# Reading a nanobody interface with the UPF0223 protein

Target, the UPF0223 protein from Bacillota: MYDYPLDPSWSIDEITTVIALYNAVEKAYEGGIARHEFMNAYRAFTAIVDSQAMQKQLDRAFEKASSYSIYKVFKEAQKGVEWIQL

Starting nanobody: DVQLVESGGGLVQPGGSLRLSCAASGRTSRILLTGWFRQAPGKAREFVVAILSGNVTLDAVSLEGRFTISRDNAKNTVYLQINSLRPEDTAVYYCASSYKFNSYTYNKPEGYAYWGQGTLVTVSS

The predicted pose of the binder on its target:
């Protein structure tokens, strides 16, 4: 069992949004995800965590826990592929 | 799938404390949400507290902070510490888990896919 990096100060709705991004990243590594589904989760995440420094810190913490990189999935989405699978 | 086994229930006096354990086995690596529910005789199953991955806790407002949830990932075990026990805390306590989190159902039984058999807590003088 690995821990998602979550901030206790977030509302329940904000936590739900961030978990949806973590789930989208997991899907990308474990079986694939549609580009639009990932990008919807990613945009919602960056609206909550609008500091690039904080986004990078969470990416590092999530990768340490899960072995999955949010940034690598985002870079695959930027290539324009319709199905992201790492 | 996940198997859950509660332990630690028993007879206690008012004002006392108990620690309940919920040991998980099976496909435990992706458990996202673990919660405690209780069911007093003749009543519906009631949400007590839950823990999300990453140690975020979600409490029932009416319990006044007397219930503390914690997790030991190395042992795949979640604990419920119950302090200042009252006779109205008498119930069967159930551990439940889910691979998913939903902000509308985390405090309801339908938000949980796997359930233990329960452990009885009796508070009486």
């Amino acid at each position: 069992m690995y821990d998602y990096p979550l901030d206790p100060s977030w509302s329940i709705d904000e936590i739900t949004t961030v978990i949806a991004l973590y789930n989208a990243v997991e899907k990308a590594y474990e079986g694939g995800i549609a580009r639009h589904e990932f990008m919807n989760a990613y945009r919602a995440f960056t609206a909550i965590v609008d500091s690039q420094a904080m986004q990078k810190q969470l990416d590092r913490a999530f990768e340490k826990a899960s072995s999955y990189s949010i940034y690598k999935v985002f870079k695959e989405a930027q290539k324009g592929v319709e199905w992201i699978q790492l | 799938d996940v198997q859950l086994v509660e332990s630690g229930g028993g007879l206690v006096q008012p004002g006392g404390s108990l620690r309940l354990s919920c040991a998980a086995s099976g496909r435990t690596s992706r458990i996202l949400l673990t919660g405690w529910f209780r069911q007093a005789p003749g009543k519906a199953r009631e949400f007590v507290v839950a823990i999300l991955s990453g140690n975020v806790t979600l409490d029932a407002v009416s319990l006044e902070g007397r219930f503390t949830i914690s997790r030991d990932n190395a042992k795949n075990t979640v604990y419920l510490q119950i302090n200042s026990l009252r006779p109205e805390d008498t119930a069967v306590y159930y551990c439940a888990s889910s691979y998913k989190f939903n902000s509308y159902t985390y405090n309801k039984p339908e938000g949980y896919a796997y359930w233990g058999q329960g452990t009885l807590v009796t508070v009486s003088s």

The site combines the target's N-terminal loop, a hydrophobic helical patch (I12, T16, I19) and an acidic pair (E26, E30). The binder's CDR1 and CDR2 lie along the loop, CDR1 also reaches the acidic pair, and CDR2 and CDR3 cover the patch.

All structures and outcomes here are computed predictions, untested by experiment. Numbering is sequential along each chain, not an antibody scheme, and residues belong to the binder unless marked as the target's. Each mutant is compared with the current lead, initially the starting nanobody.

## CDR2 between the target's loop and helix

Does L52Q/Y106R improve predicted binding?

Prediction: No, it is a large regression. L52 rests against target L6 and I19, and Y106 against target I12, whereas the mutant cannot be placed reliably. Both substitutions bring more polar groups to a greasy surface, a plausible cost, though their effects cannot be separated.

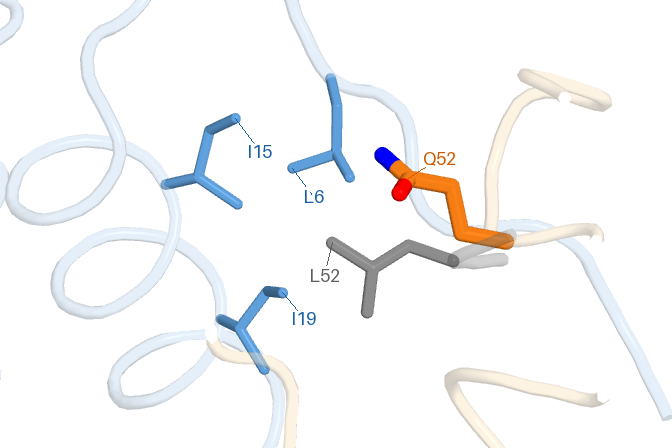
L52Q beside target L6, I15 and I19, with the old side chain gray, the new one orange and target residues blue. Only one of the repeated predictions is pictured each time, with dashes for its possible hydrogen bonds; the text goes by what most predictions agree on, which may be fewer bonds.

Is S53D expected to enhance affinity, reduce it or leave it unchanged?

Prediction: It reduces affinity sharply. S53 touches target Y4 and hydrogen-bonds to the backbone of target Y2 and Y4. With aspartate, no dependable complex emerges. A charged carboxylate probably fits poorly this close to the backbone, and it cannot donate a hydrogen bond as serine can.

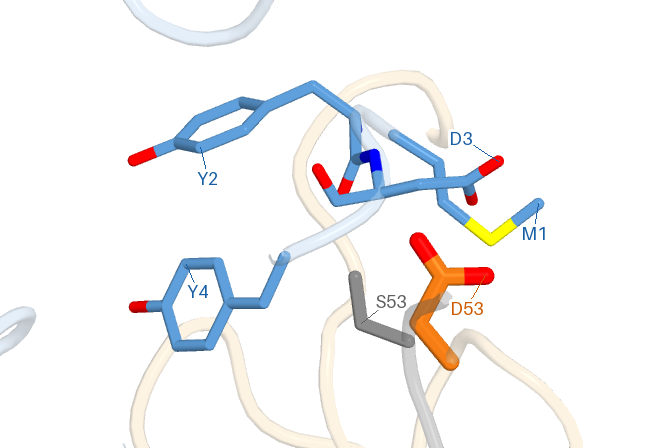
S53D beside target M1, Y2, D3 and Y4.

Would ordering L58Y give me a better predicted binder?

Prediction: Yes, a better binder, which becomes the current lead. Both side chains contact target I12, but the ring may cover it more fully. Elsewhere, N55 gains a hydrogen bond to the target L6 backbone, V56 meets target I15 and N76 meets target M1, while F101 loses target T16.

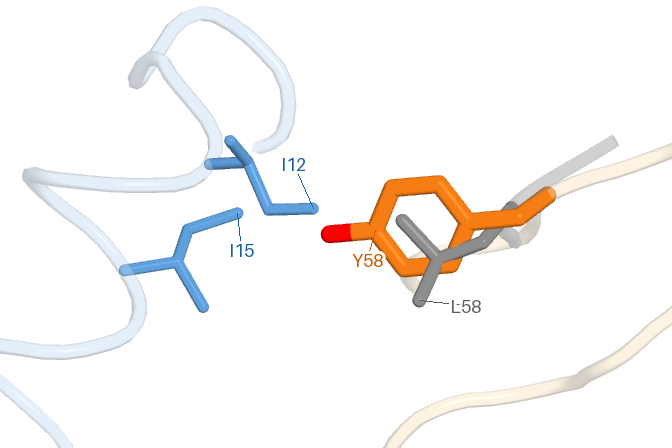
L58Y beside target I12 and I15.

I need predicted binding at least as good as the current lead's. Does T34S/G54R clear that bar?

Prediction: Yes, it surpasses it, and both substitutions are kept. G54 only grazes target D3, whereas R54 forms a salt bridge with it, although S53 loses its bond to the target Y4 backbone. Position 34 makes no lasting contact either way. The charge pair is the likelier explanation, but it is not isolated.

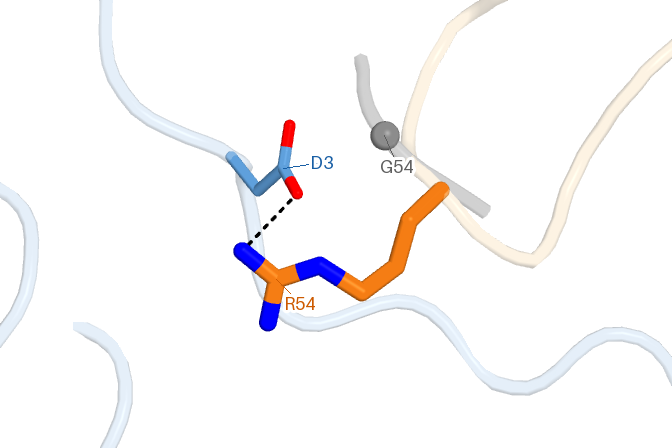
G54R beside target D3.

Does N55G/Y58L represent an improvement in modelled binding?

Prediction: No, it is a large regression, with no reliable placement. It removes the N55 side chain, which bonds to the target L6 backbone and touches target P8, and takes the ring away from target I12. Glycine may also make CDR2 too flexible.

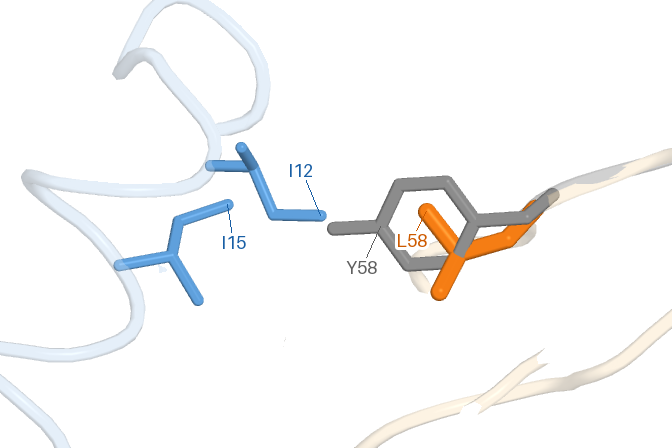
Y58L near target I12 and I15, with the mutant overlaid on the earlier design's pose.

How would you categorise the computed effect of S53T/V56I on affinity?

Prediction: Affinity-reducing. Position 53 shifts its contact from target D3 to target L6, and position 56 keeps target L6 but trades target I15 for P8. N55 loses its bond to the target backbone, suggesting that added bulk nudges CDR2 out of alignment.

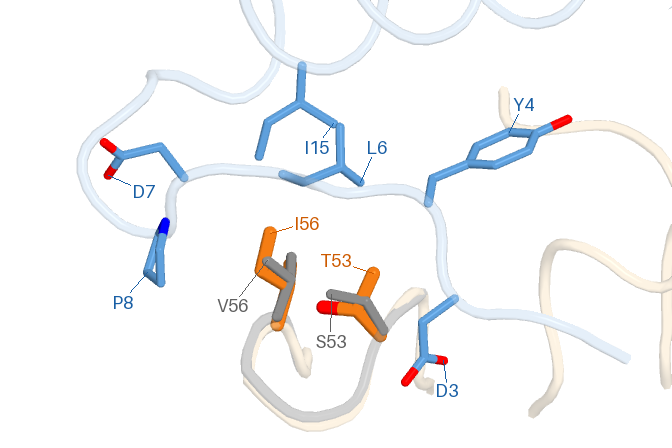
S53T and V56I among target D3, Y4, L6, P8 and I15.

## Contacts across the three CDRs

Would R30Q/L52I be expected to bind better than what I have now?

Prediction: No, it is a much worse binder, without a convincing docked structure. Neutral glutamine cannot reproduce the salt bridges from R30 to target E26 and E30. Isoleucine also branches closer to the backbone than leucine, which may disturb the fit at target L6 and I19.

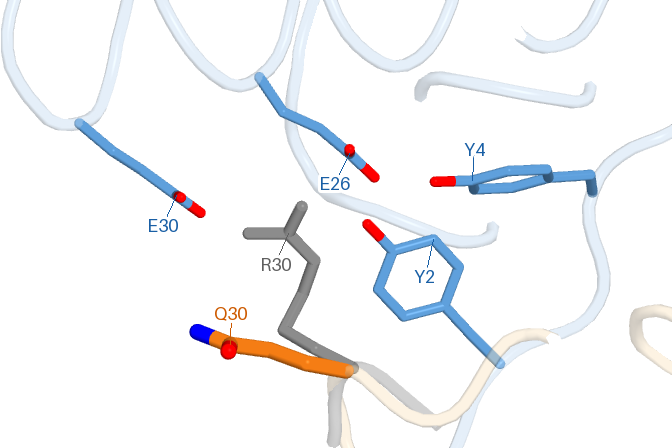
R30Q near target Y2, Y4, E26 and E30, with the mutant overlaid on the earlier design's pose.

Does L32F/R54Q at least match the current lead in predicted binding?

Prediction: No, it falls far short, and its placement is uncertain. L32 sits against target Y4 and I19, where a rigid ring may be too large. Glutamine at 54 also removes the charge that pairs with target D3. Either substitution could be responsible.

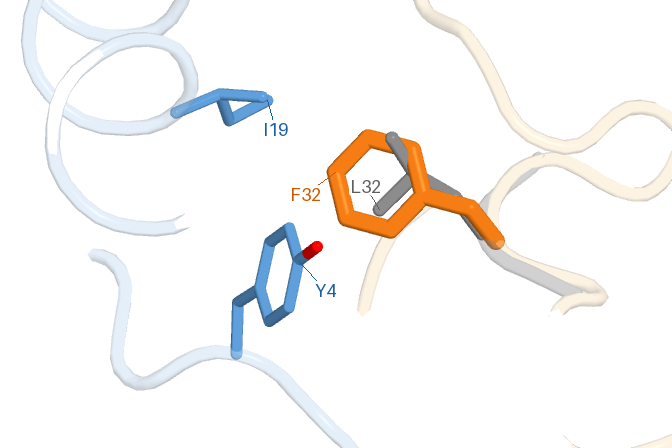
L32F near target Y4 and I19, with the mutant superimposed on the earlier design's pose.

Is S103P an improvement in computed binding?

Prediction: No, it is a large regression. S103 lies against target I12 in the current lead, but the mutant has no trustworthy binding position. Proline restricts the backbone and lacks an amide hydrogen, so it may distort CDR3 over the helix.

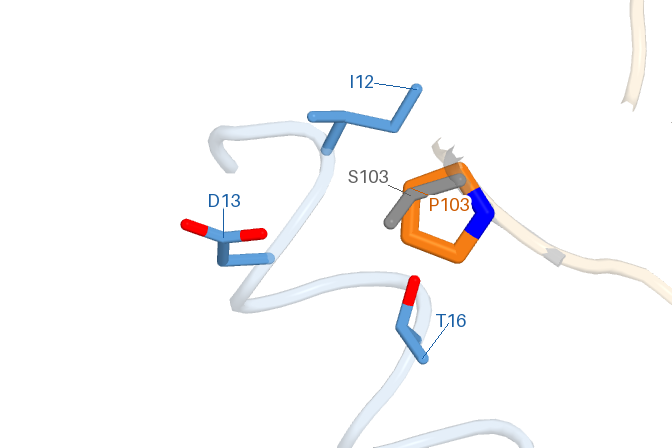
S103P near target I12, D13 and T16, with the mutant overlaid on the earlier design's pose.

Is R54S/K100R predicted to be affinity-enhancing, affinity-reducing or affinity-neutral?

Prediction: Strongly affinity-reducing, with no dependable complex. Serine cannot keep the salt bridge to target D3. K100 has no persistent target contact, which points toward position 54, although an indirect effect on CDR3 remains possible.

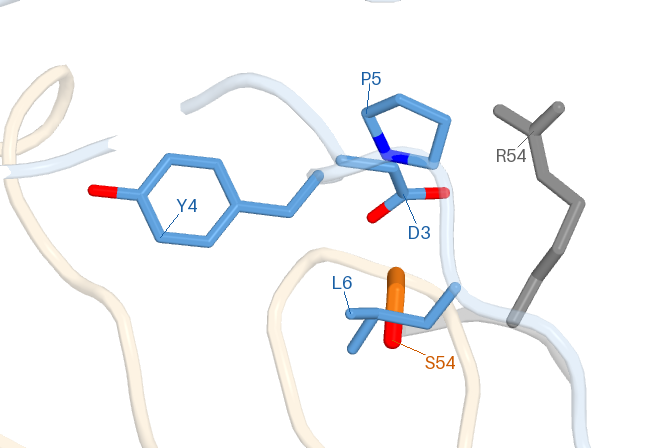
R54S near target D3, Y4, P5 and L6, with the mutant superimposed on the earlier design's pose.

Would ordering S53N/S103D get me a better modelled binder?

Prediction: No, a much worse one that cannot be docked with confidence. In the current lead, S53 touches target D3 and S103 touches target I12. Asparagine may crowd the target's loop, while aspartate would put a charge beside a hydrophobic side chain.

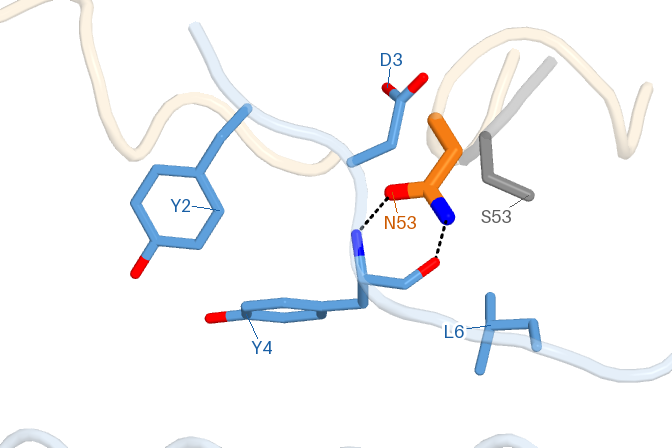
S53N beside target Y2, D3, Y4 and L6.

If the current lead sets the bar for predicted binding, does S53T alone clear it?

Prediction: No, it falls far short. As in S53T/V56I, the contact moves from target D3 to target L6, and N55 loses its bond to the target backbone. One extra methyl group thus appears enough to disturb CDR2. The double mutant's milder loss suggests that V56I partly compensates.

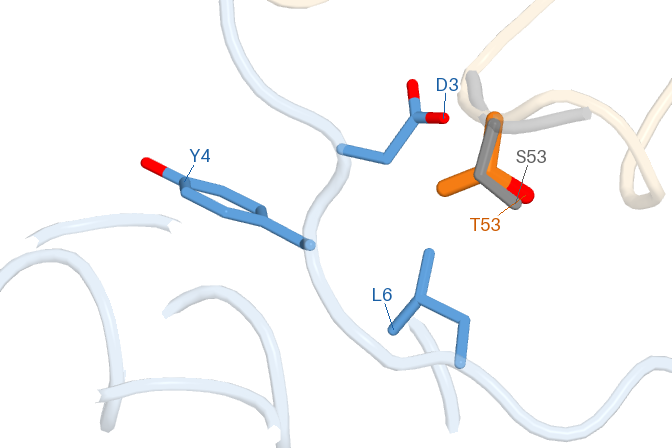
S53T beside target D3, Y4 and L6.

Does L52F/S103G improve the expected binding?

Prediction: No, it is a large regression, with no reliable arrangement on the target. Phenylalanine may overfill the space L52 occupies by target L6 and I19. Glycine removes the side chain next to target I12 and may loosen CDR3.

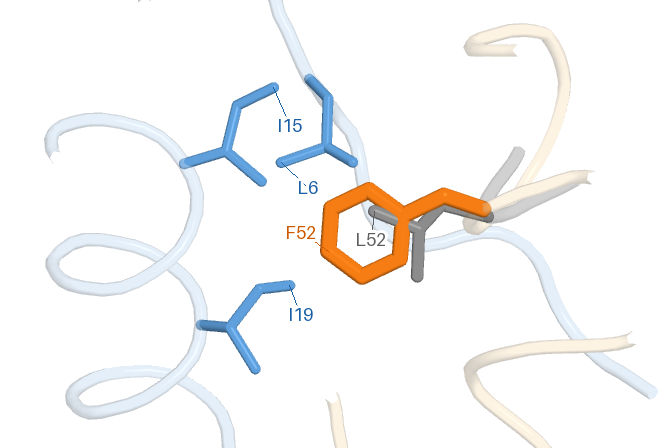
L52F beside target L6, I15 and I19.

Which way does R30V/F101I move predicted affinity, if at all?

Prediction: Steeply down. R30 touches target Y2 and pairs with target E26 and E30, whereas V30 holds no lasting contact. F101 spans target I12, T16 and I19 in the current lead, but I101 reaches only the first. A new hydrogen bond from S103 to target D13 apparently cannot offset these losses.

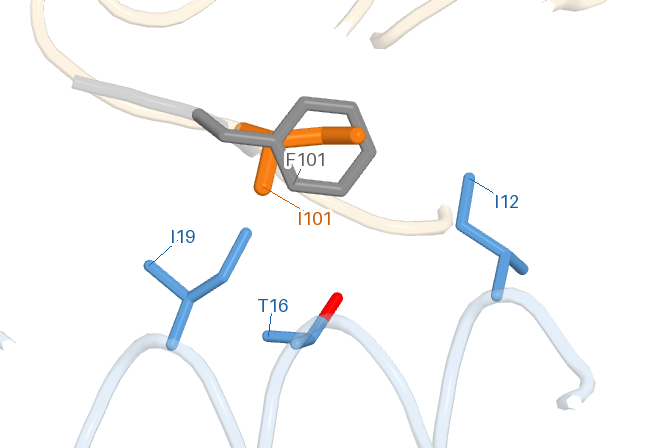
F101I beside target I12, T16 and I19.

Would R54K/N55F give me a better predicted binder than I have now?

Prediction: No, a far worse one, whose position on the target is unresolved. Lysine keeps the charge but may not reproduce arginine's geometry at target D3. Phenylalanine adds bulk near target P8, and its ring cannot replace the hydrogen bond from N55 to the target L6 backbone.

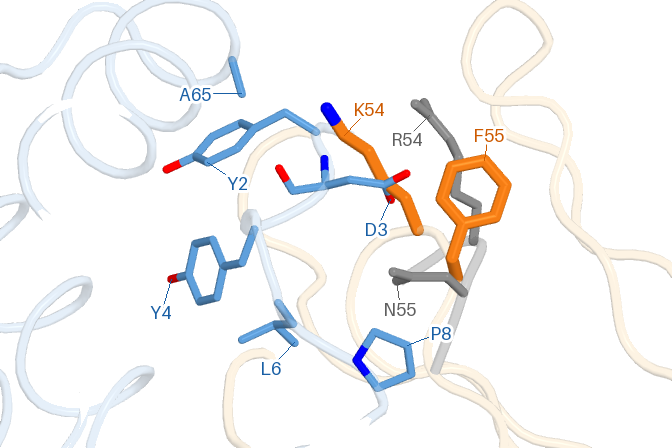
R54K and N55F near target D3, Y4, L6 and P8, with the mutant overlaid on the earlier design's pose.

I cannot afford to lose predicted affinity. Does I31L/Y106F qualify?

Prediction: No, it falls far short. Position 31 loses its hold on target M1, as does framework R71, and position 106 no longer stays against target I12. Both substitutions are chemically conservative, so the branching at 31, the hydroxyl at 106 or both seem to matter.

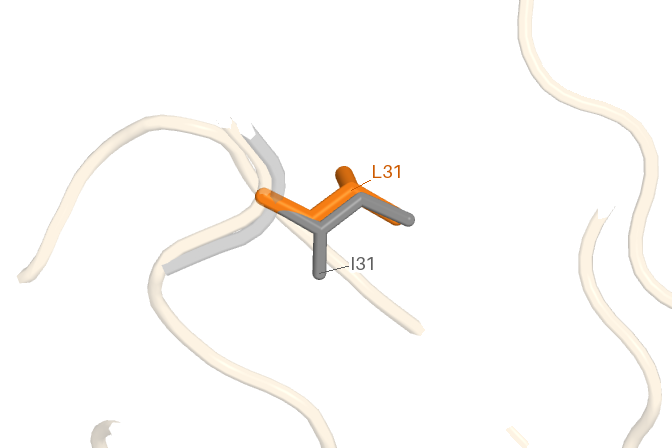
I31L with the old binder overlaid on the new pose, and no target residue near enough to draw.

## CDR2 and the target's N-terminal backbone

Does L52V/E110S represent an improvement in predicted binding?

Prediction: Yes, an improvement, and it becomes the current lead. V52 only brushes target L6 and I19, where leucine rests against both, and position 110 makes no stable contact before or after. However, S29 and I31 gain backbone-to-backbone hydrogen bonds with target Y2, and S53 regains its bond to the target Y4 backbone. S53 leaves target D3, and N73 and N76 leave target M1. The smaller valine may let the target's loop settle differently, though E110S could contribute.

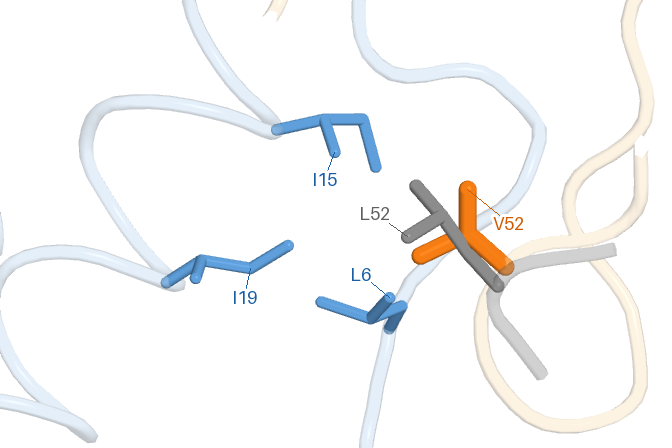
L52V beside target L6, I15 and I19.

Is R54G/Y58L computed to enhance affinity, reduce it or make no difference?

Prediction: It reduces affinity greatly. R54 only skims target D3 in the current lead, G54 bonds to it through its own backbone, and L58 still meets target I12, so the local contacts explain little. Elsewhere, S29 and I31 lose their bonds to target Y2, and S53 stops resting on target Y4. Those losses may outweigh the new packing of R30 on target E26 and N73 on target M1.

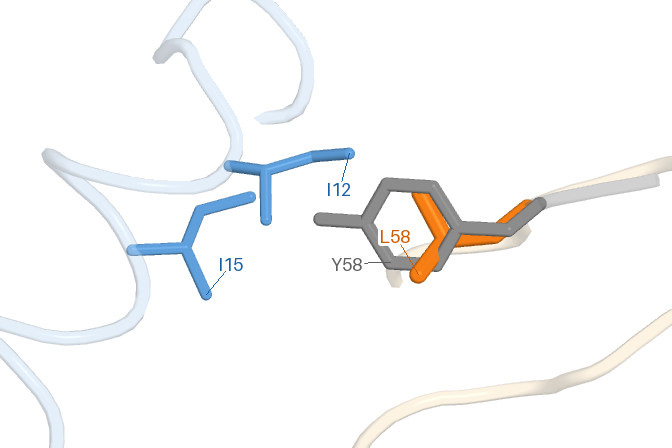
Y58L beside target I12 and I15.

Would ordering S53G give me stronger predicted binding?

Prediction: No, it is a worse binder. S53 bonds to the target Y4 backbone and nestles against target Y4 and L6, whereas glycine merely grazes target Y2. N55 also loses its bond to the target L6 backbone, suggesting that serine helps hold this stretch of CDR2 in place.

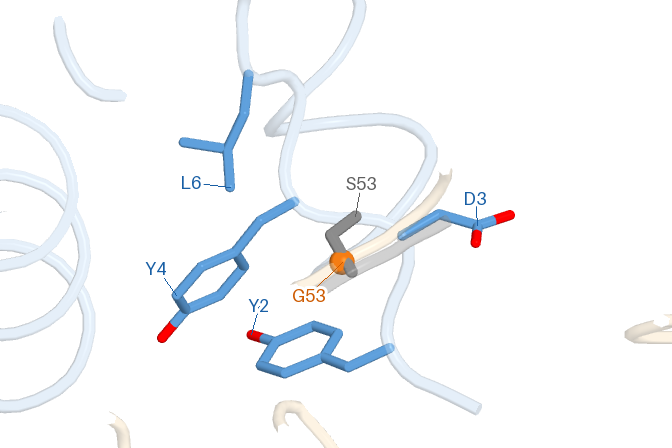
S53G beside target Y2, D3, Y4 and L6.

## The whole interface

The best design carries T34S/L52V/G54R/L58Y/E110S. It is predicted to bind far better than the starting nanobody, and its interface is modelled with confidence.

Final sequence: DVQLVESGGGLVQPGGSLRLSCAASGRTSRILLSGWFRQAPGKAREFVVAIVSRNVTYDAVSLEGRFTISRDNAKNTVYLQINSLRPEDTAVYYCASSYKFNSYTYNKPSGYAYWGQGTLVTVSS

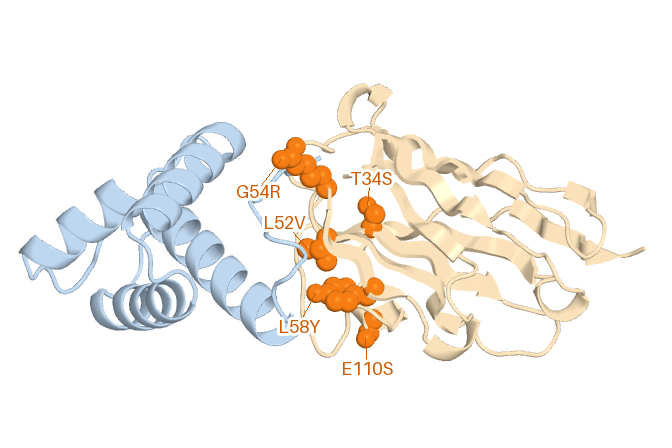
The final complex, with the target pale blue, the binder pale orange and side chains that differ from the start as orange spheres.

Along the target's N-terminal loop, the predictions favor close backbone recognition: S29 and I31 bond to target Y2, S53 to target Y4 and N55 to target L6. I31, R71 and V78 surround target M1, and R71 pairs with target D3. The evidence is clearest for serine at 53, where aspartate, threonine and glycine each lower predicted affinity on their own.

Over the hydrophobic patch, they favor aromatic Y58, F101 and Y106 with a small S103 around target I12, flanked by aliphatic L32 and V56. Tyrosine at 58 is the only gain isolated by a single substitution. Arginine at 30 facing the target's acidic pair, arginine at 54 near target D3 and a compact valine at 52 are also favored, though that evidence comes from paired substitutions.

The predictions argue against proline at 103 and against added bulk or negative charge at 53. More tentatively, they discourage new charges against the hydrophobic patch, aromatic rings at 32 or 52, and replacing R30, R54 or N55.